Nanobody design against a YbjN domain-containing protein

An asparagine in a surface loop marks this site on the YbjN domain-containing protein of Sphingomonas parva. Both CDR1 and CDR2 of the starting nanobody meet it, and around it lie exposed backbone and several acidic side chains.

Target sequence: MIFATALFAWLTLAGTPDAREEAIRSTQGDVEGYAYDTNVGLRRNGVTWGIVDAVGAGRCRTKFLLEEDHAVTVDWSAVTGVRGVKYEVELLARKPADTVAFELDLEDQARNFGEVFAYLVDACRG

Starting nanobody: QVQLVESGGGPVEAGGSLRLSCAASGRALGIVARAWFRQAPGKEREFLSVLGRFSDSASIADSVKGRFTMSRDPAKITVYLQMNGLKPEDTAVYYCAAATRKPARLSELSESDYDWGQGTQVTVSS

Co-folded model of the target and the binder:
């Protein structure tokens, strides 16, 4: 009785696989909501488009829908670093052509996006 | 509501040029597009040009392509309409407009999606 109770308490406190997967889903949802509610642009290969919406594209993958029917899908497990600079957040990649940047109107918005992106990248690596 | 102030209108001789300005008053968070329209007496409002927040080039209506160009000064949150080769039929009230709803394409924005300035009169004499 006591043995089984302690075991269940340990599992719930130690961040079970279910808790990690729920954190990934919840954080992908936050990214989708922030991208929809915020005036934000996505830059790749020197070209920037406004983000119209963002949708889930599977576990650890987010599809950003852009102006004029453009789209970019981010695989969070393939991101090698998240770097914030003033009004921008960069998602670093092994190939330079896969690097993307998010352009915001305010530094606080860029910081918030960067924190959420970093959390998701970390969760998706493990 | 976004507050917009147009300026630069006035009388001009046929063949002349004018540059209209439109400044957003206060903080203009969430503007996804700026546009120019005009309305001649007794006529419907006519679309002239639209520039997306993150775009480097504007869409220009065929009726004025080659004569009118749209640009912006992001540091001042001001957009411009350069009008060259003016004709008497260009006589109208010119309106600046701003949209905050994110469209999939800028061409999908309708007049109800815009907040409007008060307008500036352009009068082209023969």
């Amino acid at each position: 009785m006591i043995f089984a109770t302690a075991l269940f308490a340990w599992l719930t406190l130690a961040g079970t696989p279910d808790a990690r997967e729920e954190a990934i889903r919840s954080t992908q949802g936050d990214v989708e909501g922030y991208a929809y509610d915020t005036n934000v642009g996505l830059r790749r290969n020197g070209v920037t488009w406004g983000i119209v919406d963002a949708v889930g594209a599977g576990r650890c993958r987010t599809k950003f829908l852009l102006e004029e029917d453009h789209a970019v899908t981010v695989d969070w497990s393939a991101v090698t670093g998240v770097r914030g600079v003033k009004y921008e957040v960069e998602l670093l990649a092994r190939k330079p052509a896969d690097t993307v940047a998010f352009e915001l109107d305010l530094e606080d918005q860029a910081r918030n996006f960067g924190e959420v992106f970093a959390y998701l990248v970390d969760a998706c690596r493990g | 509501q976004v507050q917009l102030v147009e300026s630069g209108g006035g009388p001009v001789e046929a063949g002349g040029s004018l540059r209209l300005s439109c400044a957003a008053s206060g903080r203009a968070l969430g503007i996804v597009a700026r546009a120019w329209f005009r309305q001649a007496p007794g006529k419907e409002r006519e679309f002239l040009s639209v520039l997306g927040r993150f775009s480097d080039s504007a869409s220009i209506a065929d009726s004025v392509k080659g004569r009118f160009t749209m640009s912006r000064d992001p540091a001042k949150i001001t957009v411009y309409l350069q009008m060259n080769g003016l004709k008497p039929e260009d006589t109208a009230v010119y309106y600046c407009a701003a949209a905050t709803r994110k469209p999939a394409r800028l061409s999908e924005l309708s007049e109800s999606d815009y907040d409007w300035g008060q307008g500036t009169q352009v009068t082209v004499s023969s």

Numbering is sequential along each chain and follows no antibody scheme. Every structure and every change in binding described here is computed, not measured. Each step mutates the working design, meaning the best so far, and is compared with it.

Step 1. With F54L in CDR2 and R105K in CDR3, predicted affinity falls sharply. In the working design, Phe54 rests against the target's Asn39, Val40, Gly41, Thr48, Gly50 and Glu103, while Arg105 forms a salt bridge with target Asp69. Leucine gives up the flat ring, and lysine keeps the charge but loses arginine's broad hydrogen-bonding head. The variant cannot be placed reliably on the target, and either loss could be responsible.

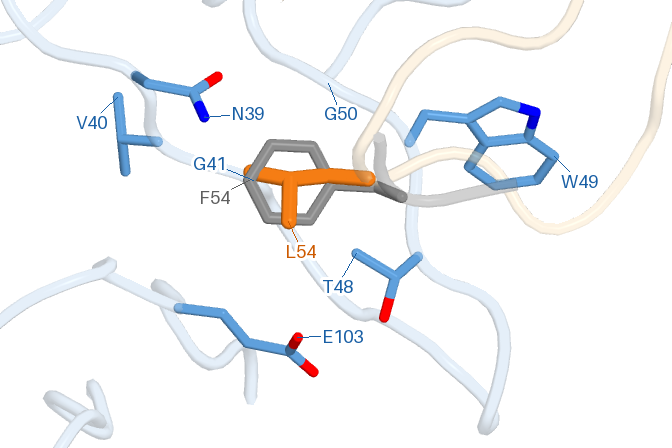
F54L beside target Asn39, Val40, Gly41 and Glu103, with the old side chain gray, the new one orange and target residues blue. In every panel, a dashed line is a polar contact in that particular model; the text counts only contacts that most of the models share.

Step 2. R27P in CDR1 together with F54L is expected to give a much weaker binder, again without a dependable pose. Binder Arg27 has no lasting contact to lose, so suspicion falls on the repeated removal of the Phe54 ring, although proline could also distort CDR1.

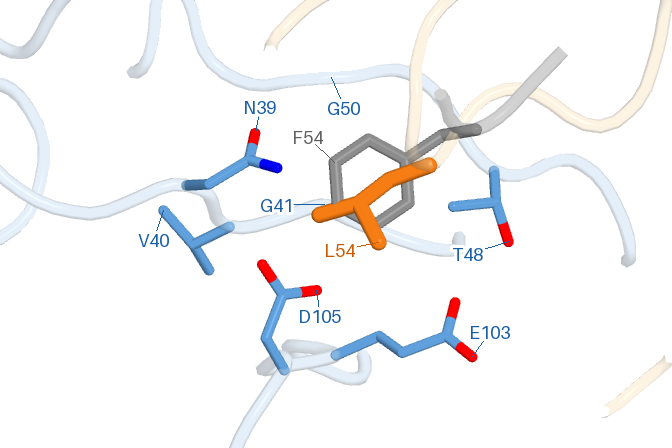
F54L among target Asn39, Thr48, Gly50, Glu103 and Asp105.

Step 3. The variant carrying I31L in CDR1 and K102A in CDR3 is predicted to bind far worse, and its position on the target is uncertain. Binder Lys102 normally hydrogen-bonds to the backbone of target Ala35, Tyr36, Thr38 and Ile51 and lies against Val52. An ammonium group suits such a cluster of carbonyls, which alanine cannot reach. Binder Ile31 bonds to target Asn39 through its backbone, as leucine could, making K102A the likelier cause.

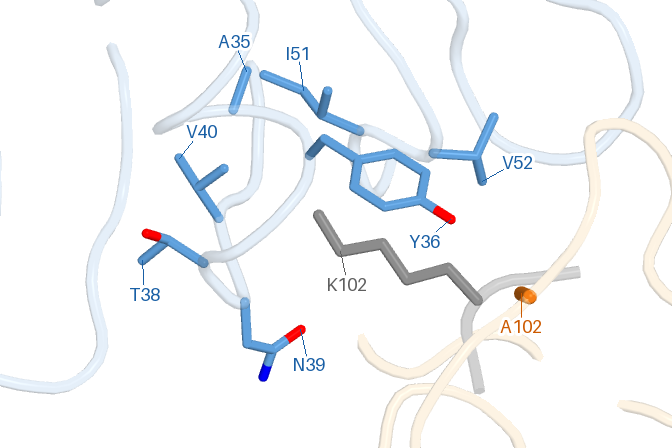
K102A with target Ala35, Tyr36, Thr38, Ile51 and Val52.

Step 4. G30L in CDR1 and F54Y are expected to reduce affinity greatly. No convincing complex emerges. Tyrosine keeps the ring, but its hydroxyl may not fit the space Phe54 occupies. Alternatively, leucine may strain the loop where binder Gly30 grazes target Asn39 and Asp105.

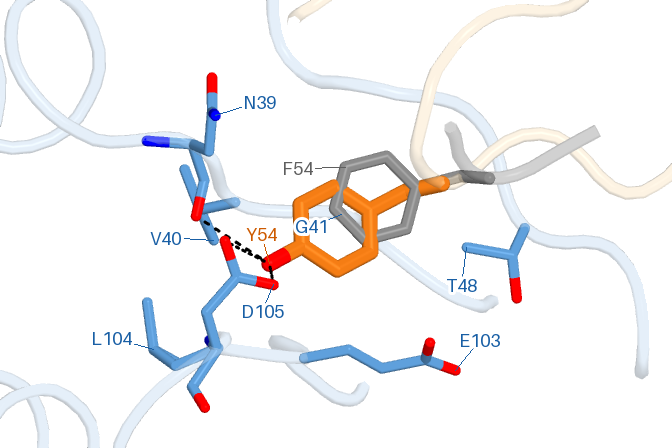
F54Y near target Asn39, Gly41, Glu103, Leu104 and Asp105.

Step 5. L29Y and I31V, both in CDR1, make a design that is inferior by the score. Binder Tyr29 leans on target Leu106 as the leucine does, and Val31 keeps the backbone hydrogen bond to target Asn39. The contacts do not explain the decline.

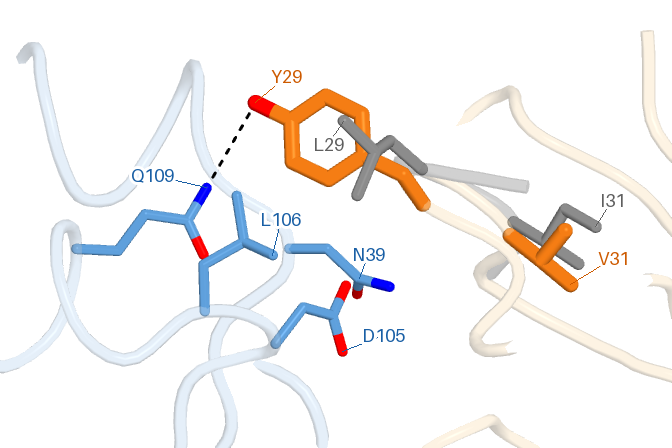
L29Y and I31V with target Asn39, Asp105, Leu106 and Gln109.

Step 6. After K102P and L106E in CDR3, predicted affinity falls steeply, and the binder finds no settled placement. Proline cannot replace the hydrogen bonds of Lys102. Binder Leu106 bonds through its backbone to target Glu68, so a glutamate here may also bring like charges together.

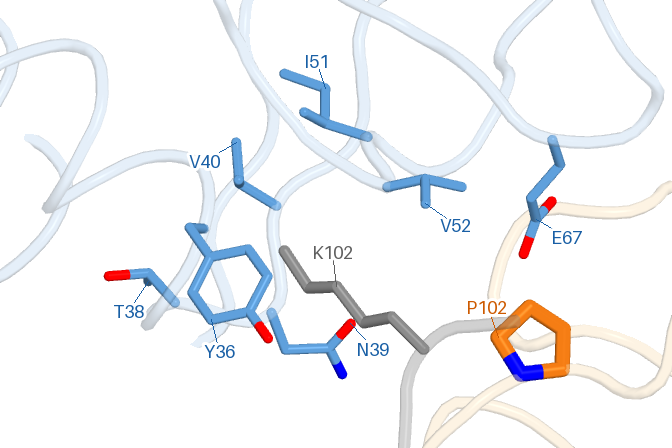
K102P, laid onto the earlier design's pose, with target Tyr36, Thr38, Ile51 and Val52.

Step 7. S57Y in CDR2 and A104G in CDR3 are expected to enhance affinity. Whereas binder Ser57 makes no persistent contact, Tyr57 lies against target Val47 and Trp49, a hydrophobic strand surface suited to an aromatic ring. Binder Ala104 skims target Val52, Glu67 and Glu68, and glycine skims only Val52. Elsewhere, binder Asp56 gains a backbone-to-backbone hydrogen bond with target Thr48, binder Val32 meets Asn39, and Phe54 trades target Thr48 and Gly50 for Leu104. The tyrosine is the more visible explanation, though it is not tested alone. Both mutations enter the working design.

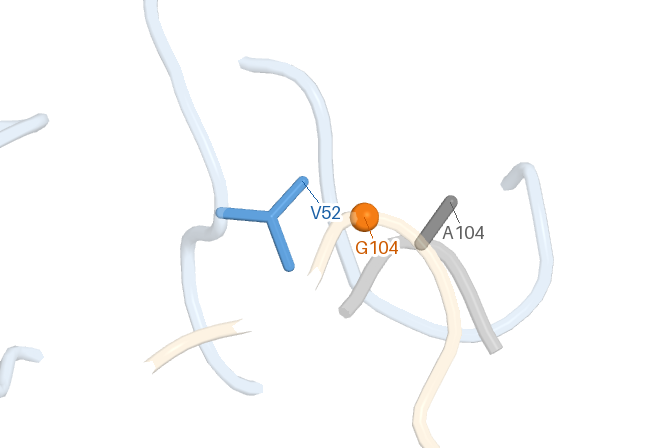
A104G beside target Val52.

Step 8. With V32Y in CDR1 and S55R in CDR2, the nanobody is predicted to bind much worse and has no trustworthy pose. Binder Ser55 hydrogen-bonds to target Glu67 and the backbone of Gly50, while binder Val32 sits against Asn39. Arginine might seem a good partner for glutamate, but both replacements are bulky and probably crowd a close fit.

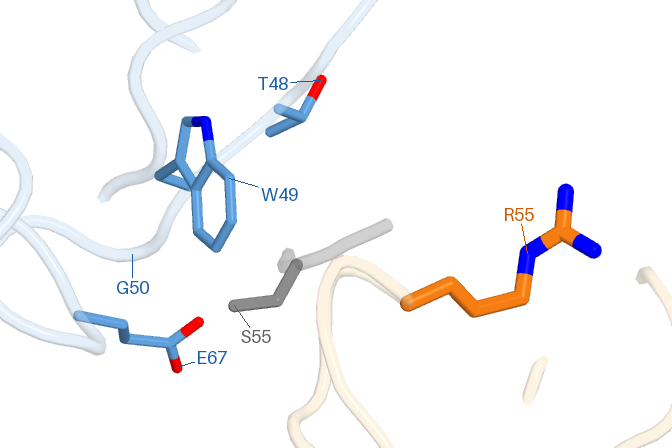
S55R with target Thr48, Trp49, Gly50 and Glu67.

Step 9. Y57V with K102Y is far inferior by the score, and the modelled complex is unreliable. Valine offers less surface to target Val47 and Trp49. Tyrosine at binder position 102 puts a rigid, neutral ring where lysine reaches the target backbone. Either change could undo the fit.

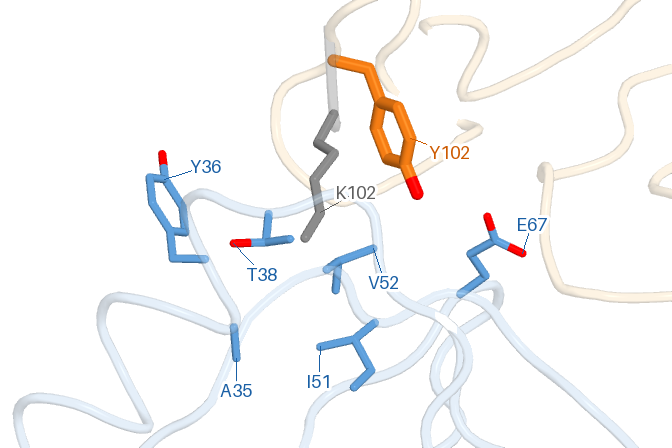
K102Y, laid onto the earlier design's pose, with target Ala35, Thr38, Ile51 and Val52.

Step 10. Combining F54S and K102I is expected to produce a far weaker binder. Serine cannot cover the target surface from Asn39 to Gly41 as the ring does, and isoleucine's side chain cannot donate lysine's hydrogen bonds. With no clear pose for the variant, this reasoning rests on the old contacts alone.

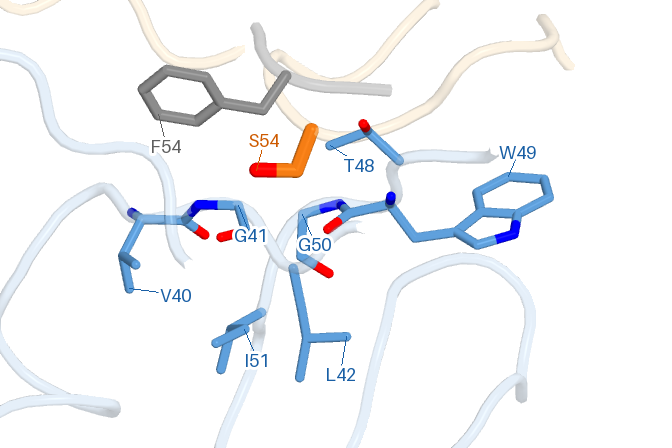
F54S, laid onto the earlier design's pose, with target Val40, Gly41, Thr48 and Gly50.

Step 11. Predicted affinity falls with G30K in CDR1 and D56M in CDR2. Met56 keeps the backbone pairing with target Thr48 and adds contact with Val47, but lacks aspartate's additional hydrogen bond to the Thr48 backbone. Binder Lys30 only brushes Asn39. The binder also loses Tyr57's contact with Val47, Val32's contact with Asn39, and a salt bridge from framework Lys76 to target Glu103. Methionine may be competing with the neighbouring tyrosine for the same surface.

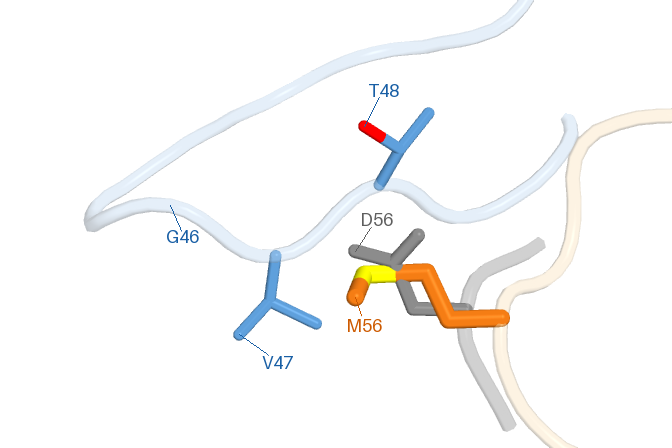
D56M alongside target Gly46, Val47 and Thr48.

Step 12. The design with G30S and L106H is predicted to bind better. Binder Gly30 grazes target Asp105 and binder Leu106 rests on Glu67, yet neither replacement holds a steady contact in this model. Binder Phe54 gains contact with target Asp105, Lys102 regains its bond to the target Tyr36 backbone, and Arg105 meets target Leu65 while losing its salt bridge to Asp69. Binder Leu29 leaves target Leu106. These mixed shifts offer no clear explanation. Both mutations are carried forward.

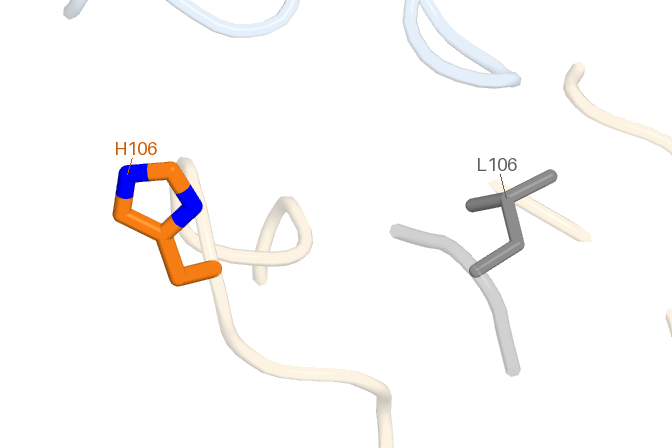
L106H, with the old binder laid onto the new pose and no target residue close enough to draw.

Step 13. I31Y in CDR1 and P103F in CDR3 are expected to reduce affinity severely, leaving the binding mode unresolved. Binder Ile31 supplies a backbone bond to target Asn39, and Pro103 sits on target Val52. Large rings may displace these loops, and losing proline may loosen the backbone next to Lys102.

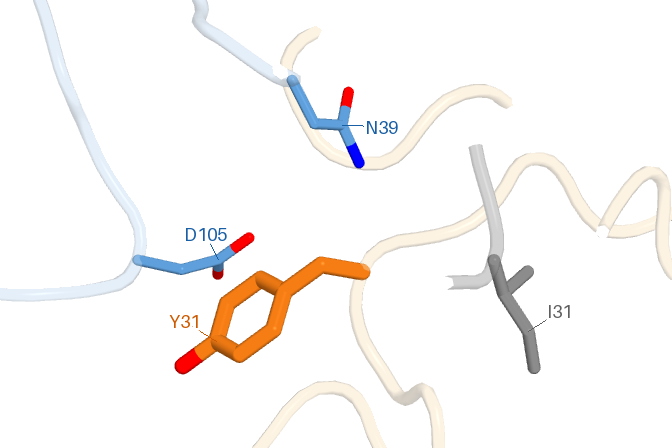
I31Y, laid onto the earlier design's pose, with target Asn39 and Asp105.

Step 14. With F54H and P103V, predicted affinity rises. His54 keeps the ring's packing against target Asn39, Val40, Gly41, Glu103 and Leu104. It adds hydrogen bonds to Glu103, Asp105 and the Asn39 backbone, and its own backbone pairs with target Gly50. A compact polar ring appears well suited to this acid-edged patch. Val103 touches target Val52 more lightly than proline does, but binder Gly104 gains a backbone pairing with target Glu68, and binder Arg53 and Arg105 settle against Asp105 and Asp69 respectively. Either mutation may therefore contribute, and both join the working design.

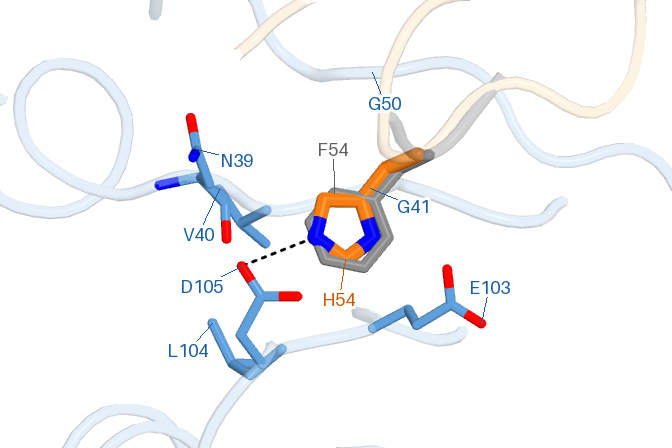
F54H among target Asn39, Gly41, Gly50, Glu103 and Asp105.

Step 15. S30G and G104L leave predicted affinity about the same. Binder position 30 gives up only a glancing contact with target Asn39. Binder Leu104 retains the backbone pairing with target Glu68 and adds packing against Val52, with no net benefit for the pair. Neither mutation is kept.

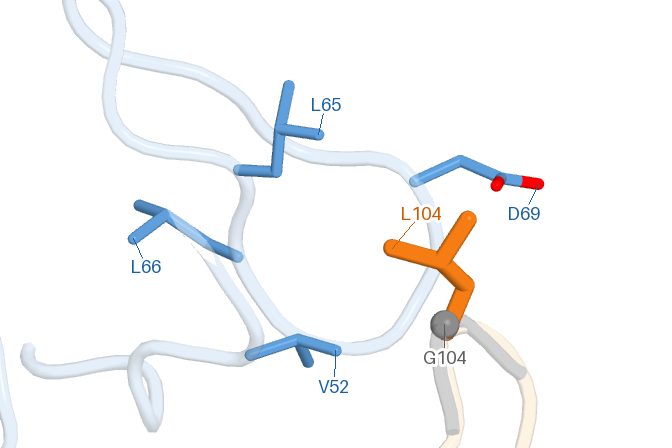
G104L with target Val52, Leu65, Leu66 and Asp69.

Step 16. S30L in CDR1 with R53P in CDR2 is expected to give a much weaker binder. Binder Arg53 lies against target Asn39 and forms a salt bridge with Asp105, whereas proline scarcely reaches Asn39. Neighbouring His54 also loses its backbone bond to target Gly50. Leu30 forfeits only serine's faint contact, so the lost charge and constrained CDR2 backbone are the more plausible causes.

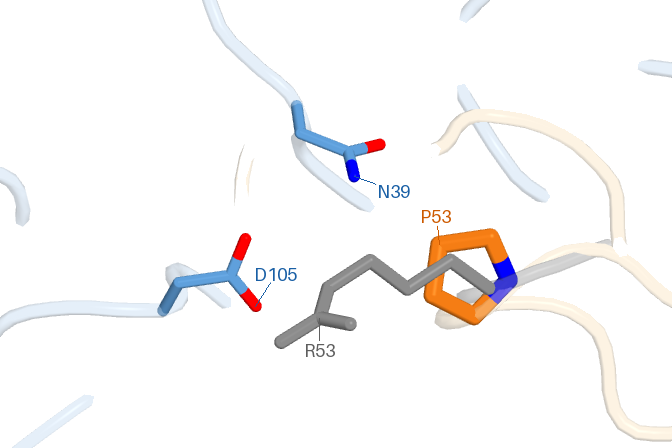
R53P beside target Asn39 and Asp105.

The best design overall comes from step 14 and carries G30S, F54H, S57Y, P103V, A104G and L106H. It is predicted to bind far better than the start, with a confidently modelled interface.

Final nanobody: QVQLVESGGGPVEAGGSLRLSCAASGRALSIVARAWFRQAPGKEREFLSVLGRHSDYASIADSVKGRFTMSRDPAKITVYLQMNGLKPEDTAVYYCAAATRKVGRHSELSESDYDWGQGTQVTVSS

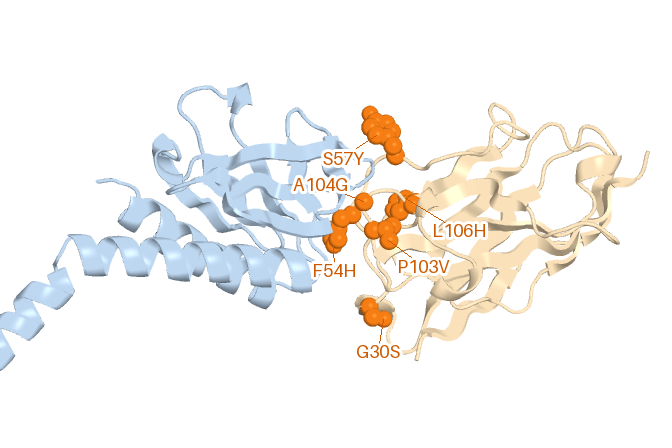
The whole final complex, with the target pale blue, the binder pale orange and side chains that differ from the start as orange spheres.

The predictions favor a binder that satisfies this target's exposed backbone and complements its acidic residues. CDR2 carries much of the interface, with arginine at 53 for target Asp105, a compact ring at 54 (histidine in the best design) beside Asn39 and Glu103, and a small hydrogen-bonding residue at 55 for Gly50 and Glu67. Aspartate at 56 pairs with target Thr48, and an aromatic at 57 covers Val47 and Trp49. In CDR3, the predictions favor lysine at 102 for the target's carbonyl cluster, supported by binder positions 104 to 106 along target Glu67 to Asp69. CDR1 holds Asn39 through its backbone, and framework Lys76 pairs with target Glu103.

Because every step pairs mutations, preferences at single positions remain inferences. On that basis, the predictions argue against replacing binder Lys102, against leucine, serine or tyrosine at 54, and against proline at 53. They also disfavor added bulk at binder positions 29 to 32 and 55, and a large ring at 103, while position 104 appears to accept either glycine or leucine.